# Designing a minibinder against Ala-tRNA(Pro) deacylase

The target is Ala-tRNA(Pro) deacylase from Rhodospirillales.

Target sequence: MTPETLLQALADFGIEARTIHHPAVFTVAESRALRGELPGAHSKNLFLRAAKGEGFFLAVLEEHRQASVNALARAAGWPKVRMASAEELRATLGVEPGSVTPFGLVNAPPGGVGVVLDAALADAPGLAWFHPLVNTASTGLRPADLLRFLAARGHVVRVLDLDAPALA

Starting binder sequence: GPVSEATIVAFFERMYELIQAGRTEEARALKALLKALLLRSVREEKADEGASEEELREAVREIMENVLANHFGPNPAIFVDPDQ

Computed backbone of the complex, before any changes:
């Protein structure tokens, strides 16, 4: 899918979404400057692979979340992980580095990526913001609408409470 | 001694600036320096544990990935180079 066909698919599904365009955002500082003009919850997204063997995982986190990557993996019930390569990201989610997003799951087969969503995002009262397959735009929608959209495309997303005591 | 999280963040911020300016060779050199500093720090910390070279490199990778995950936006994969 392209950004345009993604946005059309959201509209066709009946989702009320807001999309804004901006310069590419690569750092928390750049995102924070943009956030001062956008109400709602903001995310950071980690595309991970099993450290040994096969398996891909996506962690969709509230942007201020502080955690070790492998403490997160243990809490999610995943094997030990590391960050996936740019090539693995492109092949699996169809996006470039800097543009990781749960919307990339539209390019992945159901069950091909283990997915968790930070409860802090899932429970957000307004919009949550994600890249629409490019890092030059941000799309805001209700977290429940994101979950409905992904579920309709066969993706199971687990909501994870990361404020519970860490296993690590 | 130990390398602070703030120092690691500063390295990544500078690397990002260099990449944005098209100065990718300088960014790569800075990453190699950070890796070397972290490796020395981890080796000293784990000297009495008999850690293998592979275990030390994995510890360095985990430190770097944790700082990237906590401080850098939509996905820090742009700083992860398979050749490095």
């Amino acid at each position: 899918m392209t950004p345009e066909t993604l946005l059309q698919a959201l509209a066709d599904f009946g989702i009320e979404a807001r999309t804004i365009h901006h310069p590419a955002v690569f750092t928390v500082a750049e995102s924070r400057a943009l956030r001062g003009e956008l109400p709602g919850a903001h995310s950071k997204n980690l595309f991970l692979r099993a450290a040994k063997g096969e398996g891909f995982f996506l962690a969709v986190l509230e942007e201020h979340r502080q955690a070790s990557v492998n403490a997160l993996a243990r809490a999610a019930g995943w094997p030990k992980v590391r960050m996936a390569s740019a090539e693995e990201l492109r092949a699996t989610l169809g996006v470039e580095p800097g543009s990781v997003t749960p919307f990339g799951l539209v390019n992945a087969p159901p069950g091909g990526v283990g997915v968790v969503l930070d409860a802090a995002l899932a429970d957000a009262p307004g919009l949550a913001w994600f890249h629409p397959l490019v890092n030059t735009a941000s799309t805001g929608l209700r977290p429940a609408d994101l979950l409905r959209f992904l579920a309709a495309r066969g993706h199971v997303v687990r909501v994870l409470d990361l404020d519970a005591p860490a296993l690590a | 001694g130990p390398v602070s999280e703030a120092t690691i963040v500063a390295f990544f911020e500078r690397m990002y600036e260099l990449i944005q300016a098209g100065r990718t060779e300088e960014a790569r050199a800075l990453k190699a320096l950070l890796k070397a500093l972290l490796l020395r720090s981890v080796r000293e910390e784990k000297a009495d544990e008999g850690a293998s070279e592979e275990e030390l490199r994995e510890a360095v990778r985990e430190i770097m990935e944790n700082v990237l995950a906590n401080h850098f936006g939509p996905n820090p994969a742009i700083f992860v180079d398979p050749d490095q």

Every structure and every gain, loss or tie described here is computed rather than measured.

## 1. E62K+N66M

The starting binder is the first template, the best design so far, against which a mutant is judged. Its E62 forms a salt bridge with target K80, while its N66 rests against target S68 and hydrogen-bonds to the backbone of target V69.

Following E62K+N66M, the complex shows severely impaired predicted binding. No reliable bound structure emerges. Charge repulsion and a lost hydrogen bond are both plausible causes, but cannot be separated.

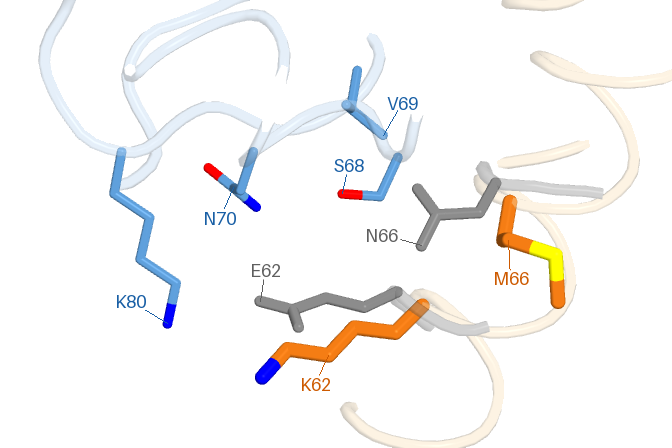
E62K+N66M near target S68, V69 and K80, with old side chains gray, new ones orange and target residues blue. Only one of the repeated predictions is pictured each time, with dashes for its possible hydrogen bonds; the discussion ignores those that don't recur across predictions.

## 2. E58D+E65H+F72L

Binder E58 grazes target K80, and binder F72 leans on target T27. Binder E65 lies against target R82 and M83, hydrogen-bonding to the latter's backbone.

If E58D+E65H+F72L is introduced, binding is expected to weaken. The binder cannot be placed with confidence, so losing the carboxylate at position 65 is only one possible explanation.

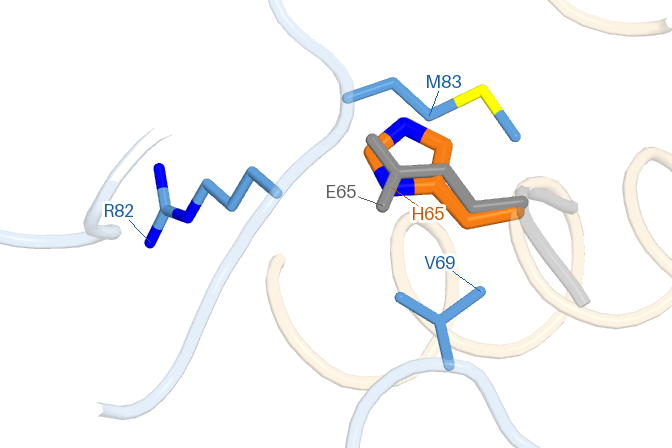
E65H beside target V69, R82 and M83.

## 3. E5D+L68M

Binder E5 and L68 make only glancing contact with target Q66 and M83, respectively.

With E5D+L68M, the binder is predicted to perform like the template, which is retained. Binder D5 has no lasting contact, binder M68 settles against target M83, and the binding pose shifts. Closer nonpolar contact here apparently offers little net benefit.

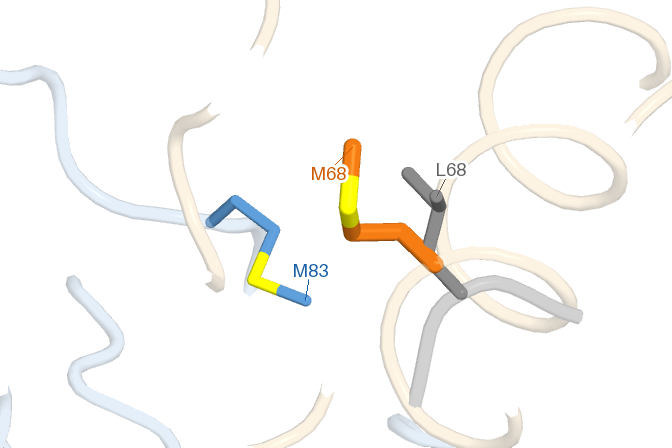
L68M beside target M83.

## 4. Q20N+N70L

Binder Q20 touches target F26. Binder N70 lies against target Q66 and hydrogen-bonds to the backbone of target A67, while its own backbone bonds to target K44.

The effect of Q20N+N70L is to lower predicted affinity, and the bound arrangement becomes uncertain. Leucine cannot hydrogen-bond as asparagine's amide does, which may matter, although the swap at position 20 could contribute.

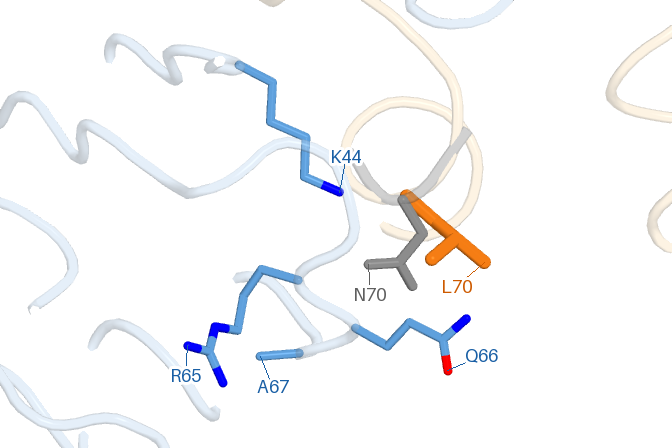
N70L among target K44, Q66 and A67.

## 5. R61D+A77V

Binder R61 sits against target R82 despite their shared positive charge. Binder A77 brushes target A84 and P97.

Compared with the template, R61D+A77V is computed to be equivalent and is not kept. Binder V77 meets target P97, and binder D61 and E65 form salt bridges with target R82. However, binder E62 loses its bridge to target K80, so the gains and losses may cancel.

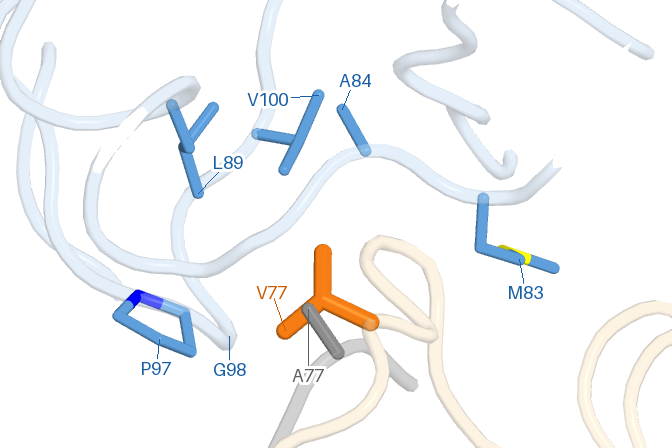
A77V near target M83, A84 and P97.

## 6. E5R+F72M

Binder E5 lies at the fringe of target Q66, and binder F72 contacts target T27.

Following E5R+F72M, predicted binding is essentially unchanged, and the template stays. Each new residue keeps its predecessor's contact. This suggests that charge matters little at position 5 and that methionine can stand in for the ring at 72.

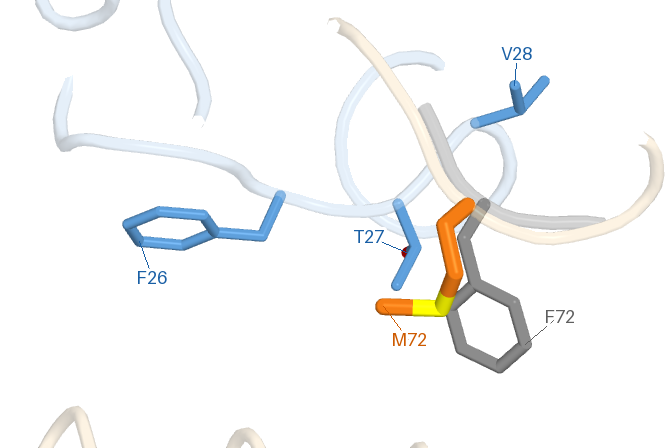
F72M beside target F26, T27 and V28.

## 7. P74D+D81S

Binder P74, in the loop between helices 3 and 4, rests on target F26. Binder D81 has no steady partner.

If P74D+D81S is introduced, binding is predicted to improve greatly, and this mutant becomes the template. Binder D74 hydrogen-bonds to the side chain and backbone of target N45, makes a backbone-to-backbone bond with target G98, and touches target V100. Binder F72 and N75 now engage target F26.

Binder S81 still lacks a partner, so P74D is the likelier cause, though it is not tested alone. Replacing proline frees a backbone NH to donate a hydrogen bond, and aspartate adds a compact acceptor.

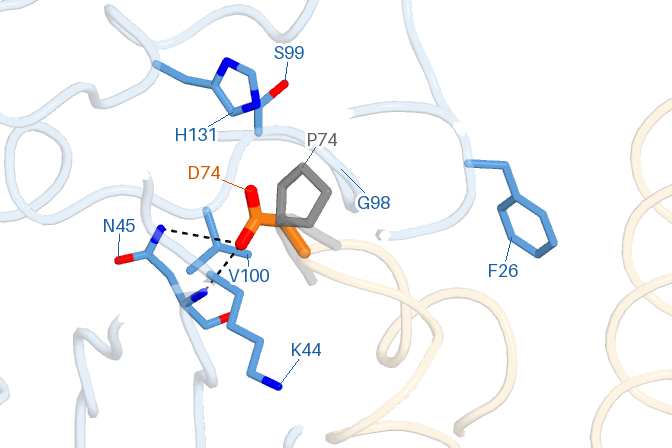
P74D among target F26, N45, G98 and V100.

## 8. E62D+I78Y+V80A

Binder E62 pairs with target K80, binder I78 touches target P97, and binder V80 spans target M83, A84 and S85.

With E62D+I78Y+V80A, the binder is predicted to underperform the template. Binder D62 switches to target R82, binder Y78 stays on target P97, and binder A80 reaches only target M83. The smaller nonpolar surface at 80 or the redirected salt bridge may be responsible.

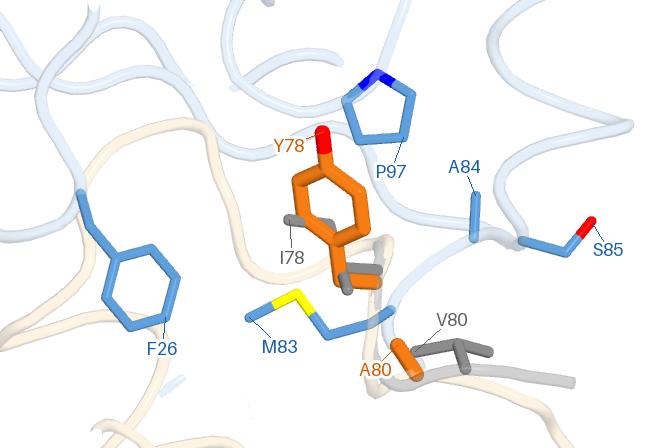
I78Y+V80A near target M83, A84, S85 and P97.

## 9. R61P+D74E

Binder R61, in helix 3, adjoins target R82, while binder D74 bonds to target N45 and G98.

What R61P+D74E does is lower the modelled affinity. Binder E74 still bonds to target N45, but no longer to its backbone. Binder P61 stays against target R82, while binder E62 loses its salt bridge. Glutamate may be too long for this site, and proline may distort the helix.

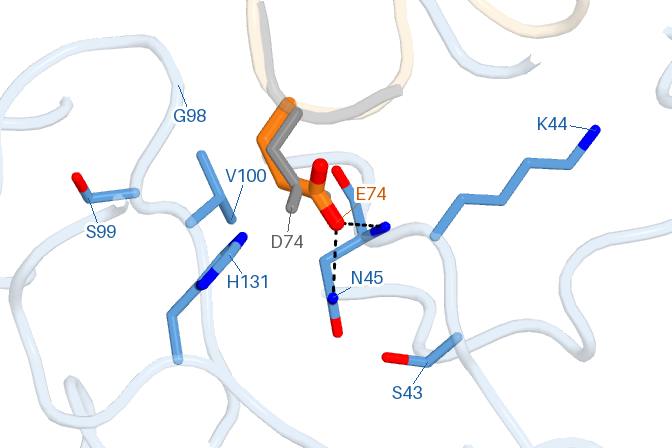
D74E among target N45, G98 and V100.

## 10. D74A+A77L

Binder D74 hydrogen-bonds to target N45 and G98, and binder A77 nestles against target A86 and P97.

Against the template, D74A+A77L is computed to be far worse. The pose shifts: binder A74 touches target G98 and V100 without the hydrogen bonds, and binder L77 only skims target G98. Binder F72 and N75 also release target F26. Both the missing carboxylate and the added bulk at 77 could contribute.

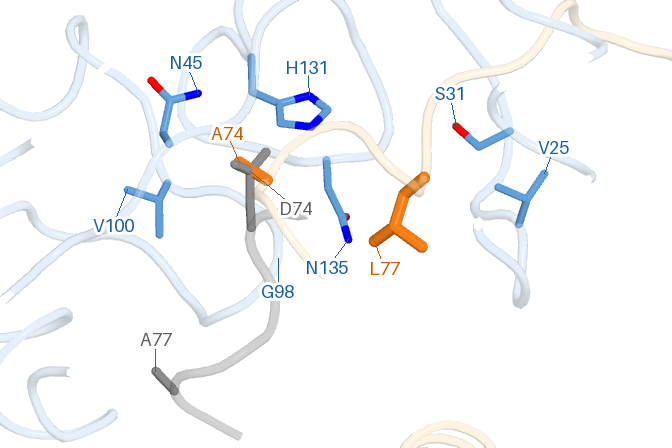
D74A+A77L near target N45, G98 and V100.

## 11. Q20R+N66D+P76A

Binder Q20 has no steady contact in this template. Binder N66 touches target S68 and bonds to the backbone of target V69, and binder P76 rests on target M83.

Following Q20R+N66D+P76A, the complex shows improved predicted binding, and all three swaps are carried forward. Their own contacts are unchanged and do not explain the gain, though binder N75 acquires a bond to the backbone of target V25. Aspartate may accept a backbone hydrogen bond more strongly, or alanine may let helix 4 settle differently.

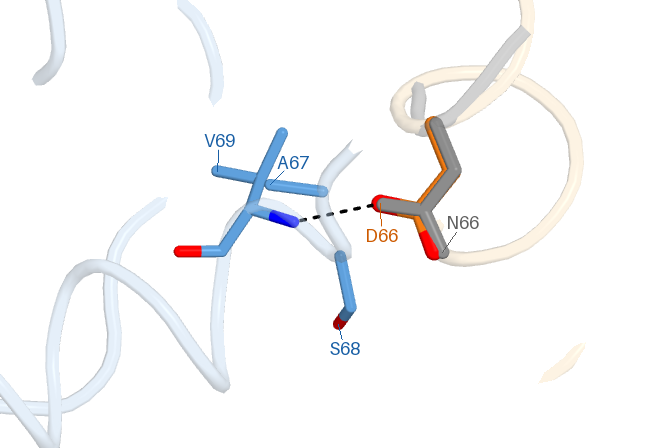
N66D beside target A67, S68 and V69.

## 12. Y16M+D74V+N75I

Binder Y16 and N75 touch target F26, with N75 also bonding to the backbone of target V25 and F26. Binder D74 bonds to target N45 and G98.

If Y16M+D74V+N75I is introduced, binding is expected to weaken sharply. All the new residues contact target F26, and the backbone bond to target G98 survives, but the other hydrogen bonds from 74 and 75 vanish. Nonpolar contact seems a poor substitute for them.

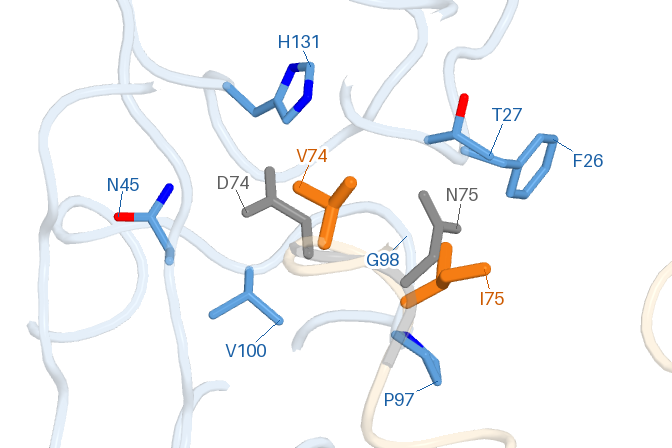
D74V+N75I among target F26, N45 and G98.

## 13. Y16E+D66I+I78E

Binder Y16 and I78 lie against target F26 and P97, respectively. Binder D66 touches target S68 and bonds to the backbone of target V69.

With Y16E+D66I+I78E, the binder is predicted to fall far short of the template. Binder I66 still touches target S68 but loses the hydrogen bond. Binder E16 scarcely reaches target F26, and binder E78 remains on target P97. The lost bond is a likely cost, echoing mutant 1, and charges beside nonpolar rings may add to it.

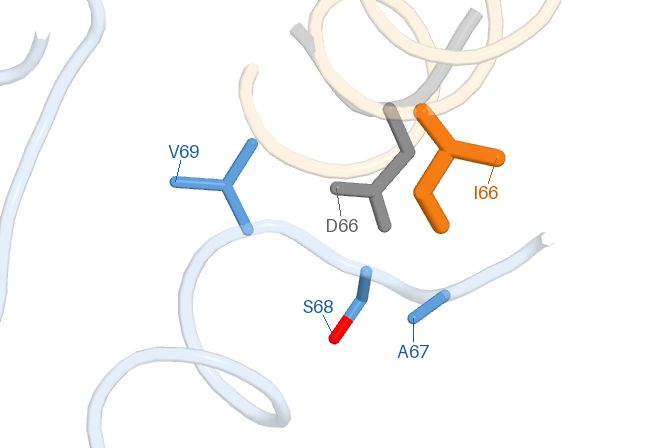
D66I beside target A67, S68 and V69.

## 14. Y16G+E65D

Binder Y16 contacts target F26. Binder E65 lies along target R82 and M83, bonding to the latter's backbone.

The effect of Y16G+E65D is to raise predicted affinity, making this the new template. Binder G16 has no steady contact, but binder R20 takes over at target F26. Binder D65 keeps its bond to target M83 while leaving target R82. The shorter acid may hold that bond with less loss of flexibility, though neither swap can be credited alone.

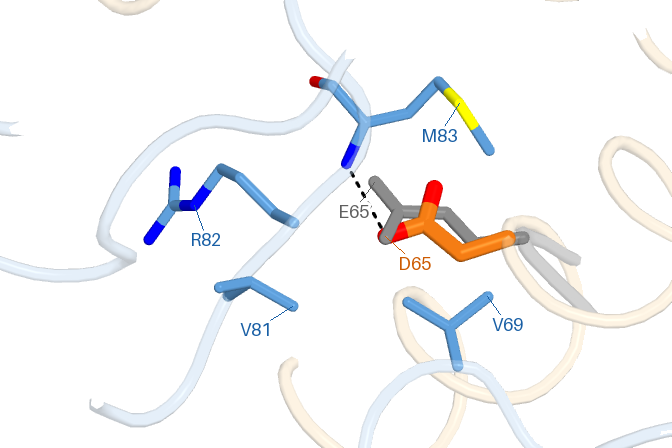
E65D near target V69, R82 and M83.

## 15. R61K+L68F

Binder R61 adjoins target R82, and binder L68 lightly touches target M83.

Relative to the template, R61K+L68F is computed to be much worse. Binder K61 preserves the like-charge pairing, and binder F68 presses against target M83. Meanwhile, binder F72, D74 and N75 lose contacts with target T27, G98 and V25, respectively. The rigid ring may displace this stretch in a way that the flexible methionine of mutant 3 does not.

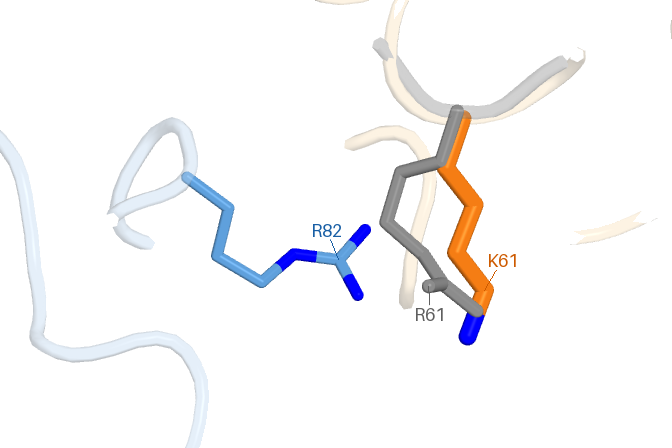
R61K beside target R82.

## 16. E13Y+D74L

Binder E13 grazes target T27, while binder D74 bonds to target N45 and G98.

Following E13Y+D74L, the complex shows greatly impaired predicted binding. Binder Y13 rests on target T27, and binder L74 fits against target K44, N45, G98 and V100. Leucine keeps the backbone bond to target G98, but probably covers polar groups on target N45 without satisfying them.

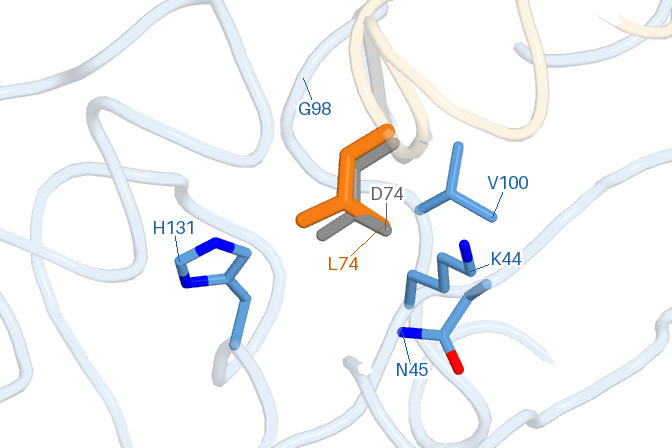
D74L among target K44, N45, G98 and V100.

## 17. D74S+A77F+I78Q

Binder D74 bonds to target N45 and G98. Binder A77 fits against target A86 and P97, and binder I78 just reaches that proline.

If D74S+A77F+I78Q is introduced, binding is predicted to weaken greatly. Binder S74 holds target G98 but not N45, and binder A76, F77 and Q78 lose their contacts. Serine may be too short to replace aspartate, and phenylalanine may pry helix 4 away.

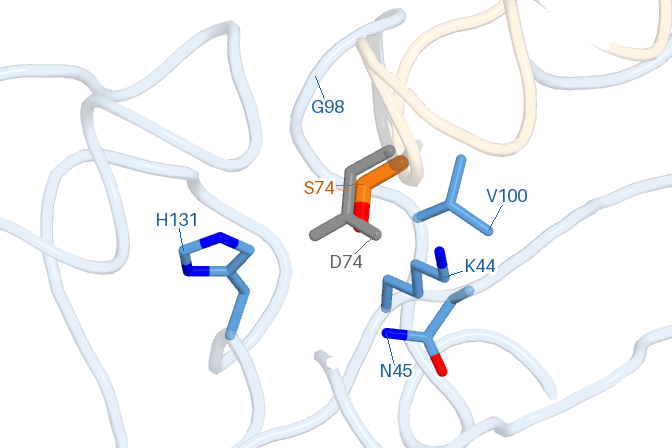
D74S among target N45, G98 and V100.

## 18. R61M+I78Y+S81E

Binder R61 sits against target R82, while binder I78 and S81 skim target P97 and S85, respectively.

With R61M+I78Y+S81E, the binder is predicted to match the template, which is retained. Binder M61 leaves target R82, binder Y78 rests on target P97 and bonds to its backbone, and binder E81 stays peripheral. Removing a like-charge pair and adding a hydrogen bond look helpful, so the contacts do not explain the tie.

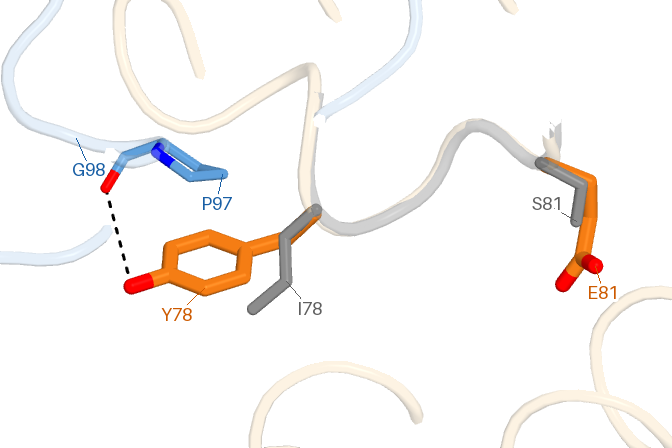
I78Y+S81E with target P97 and G98.

## The final design and what the target favors

The best design is mutant 14, which carries Y16G+Q20R+E65D+N66D+P74D+P76A+D81S. It is predicted to bind far better than the starting binder, with a confidently modelled interface.

Final sequence: GPVSEATIVAFFERMGELIRAGRTEEARALKALLKALLLRSVREEKADEGASEEELREAVREIMDDVLANHFGDNAAIFVSPDQ

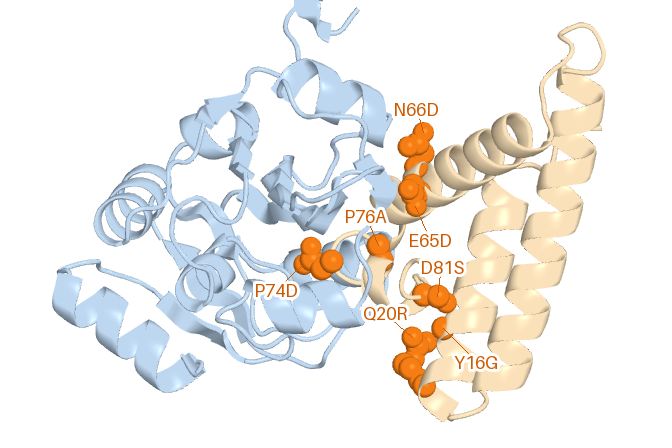
The final complex, with the target pale blue, the binder pale orange and side chains that differ from the start as orange spheres.

The predictions favor short polar side chains that hydrogen-bond to the target's backbone. The clearest case is binder D74, facing target N45 and G98: every mutant replacing it fares worse, although each also carries other swaps. Binder D65, D66, N70 and N75 follow the same principle at target M83, V69, A67 and V25, respectively.

Around these anchors, the predictions favor modest nonpolar contacts: a small residue at binder 77 against target P97, valine at binder 80 along target M83 to S85, and phenylalanine or methionine at binder 72 against target T27. Binder R20 covers target F26, and binder E58 and E62 complement target K80. Binder position 61 appears more tolerant.

The same comparisons argue against hydrophobic replacements for the polar anchors, bulky residues at binder 77, an aromatic ring at 68, a positive charge at 62 and proline within helix 3.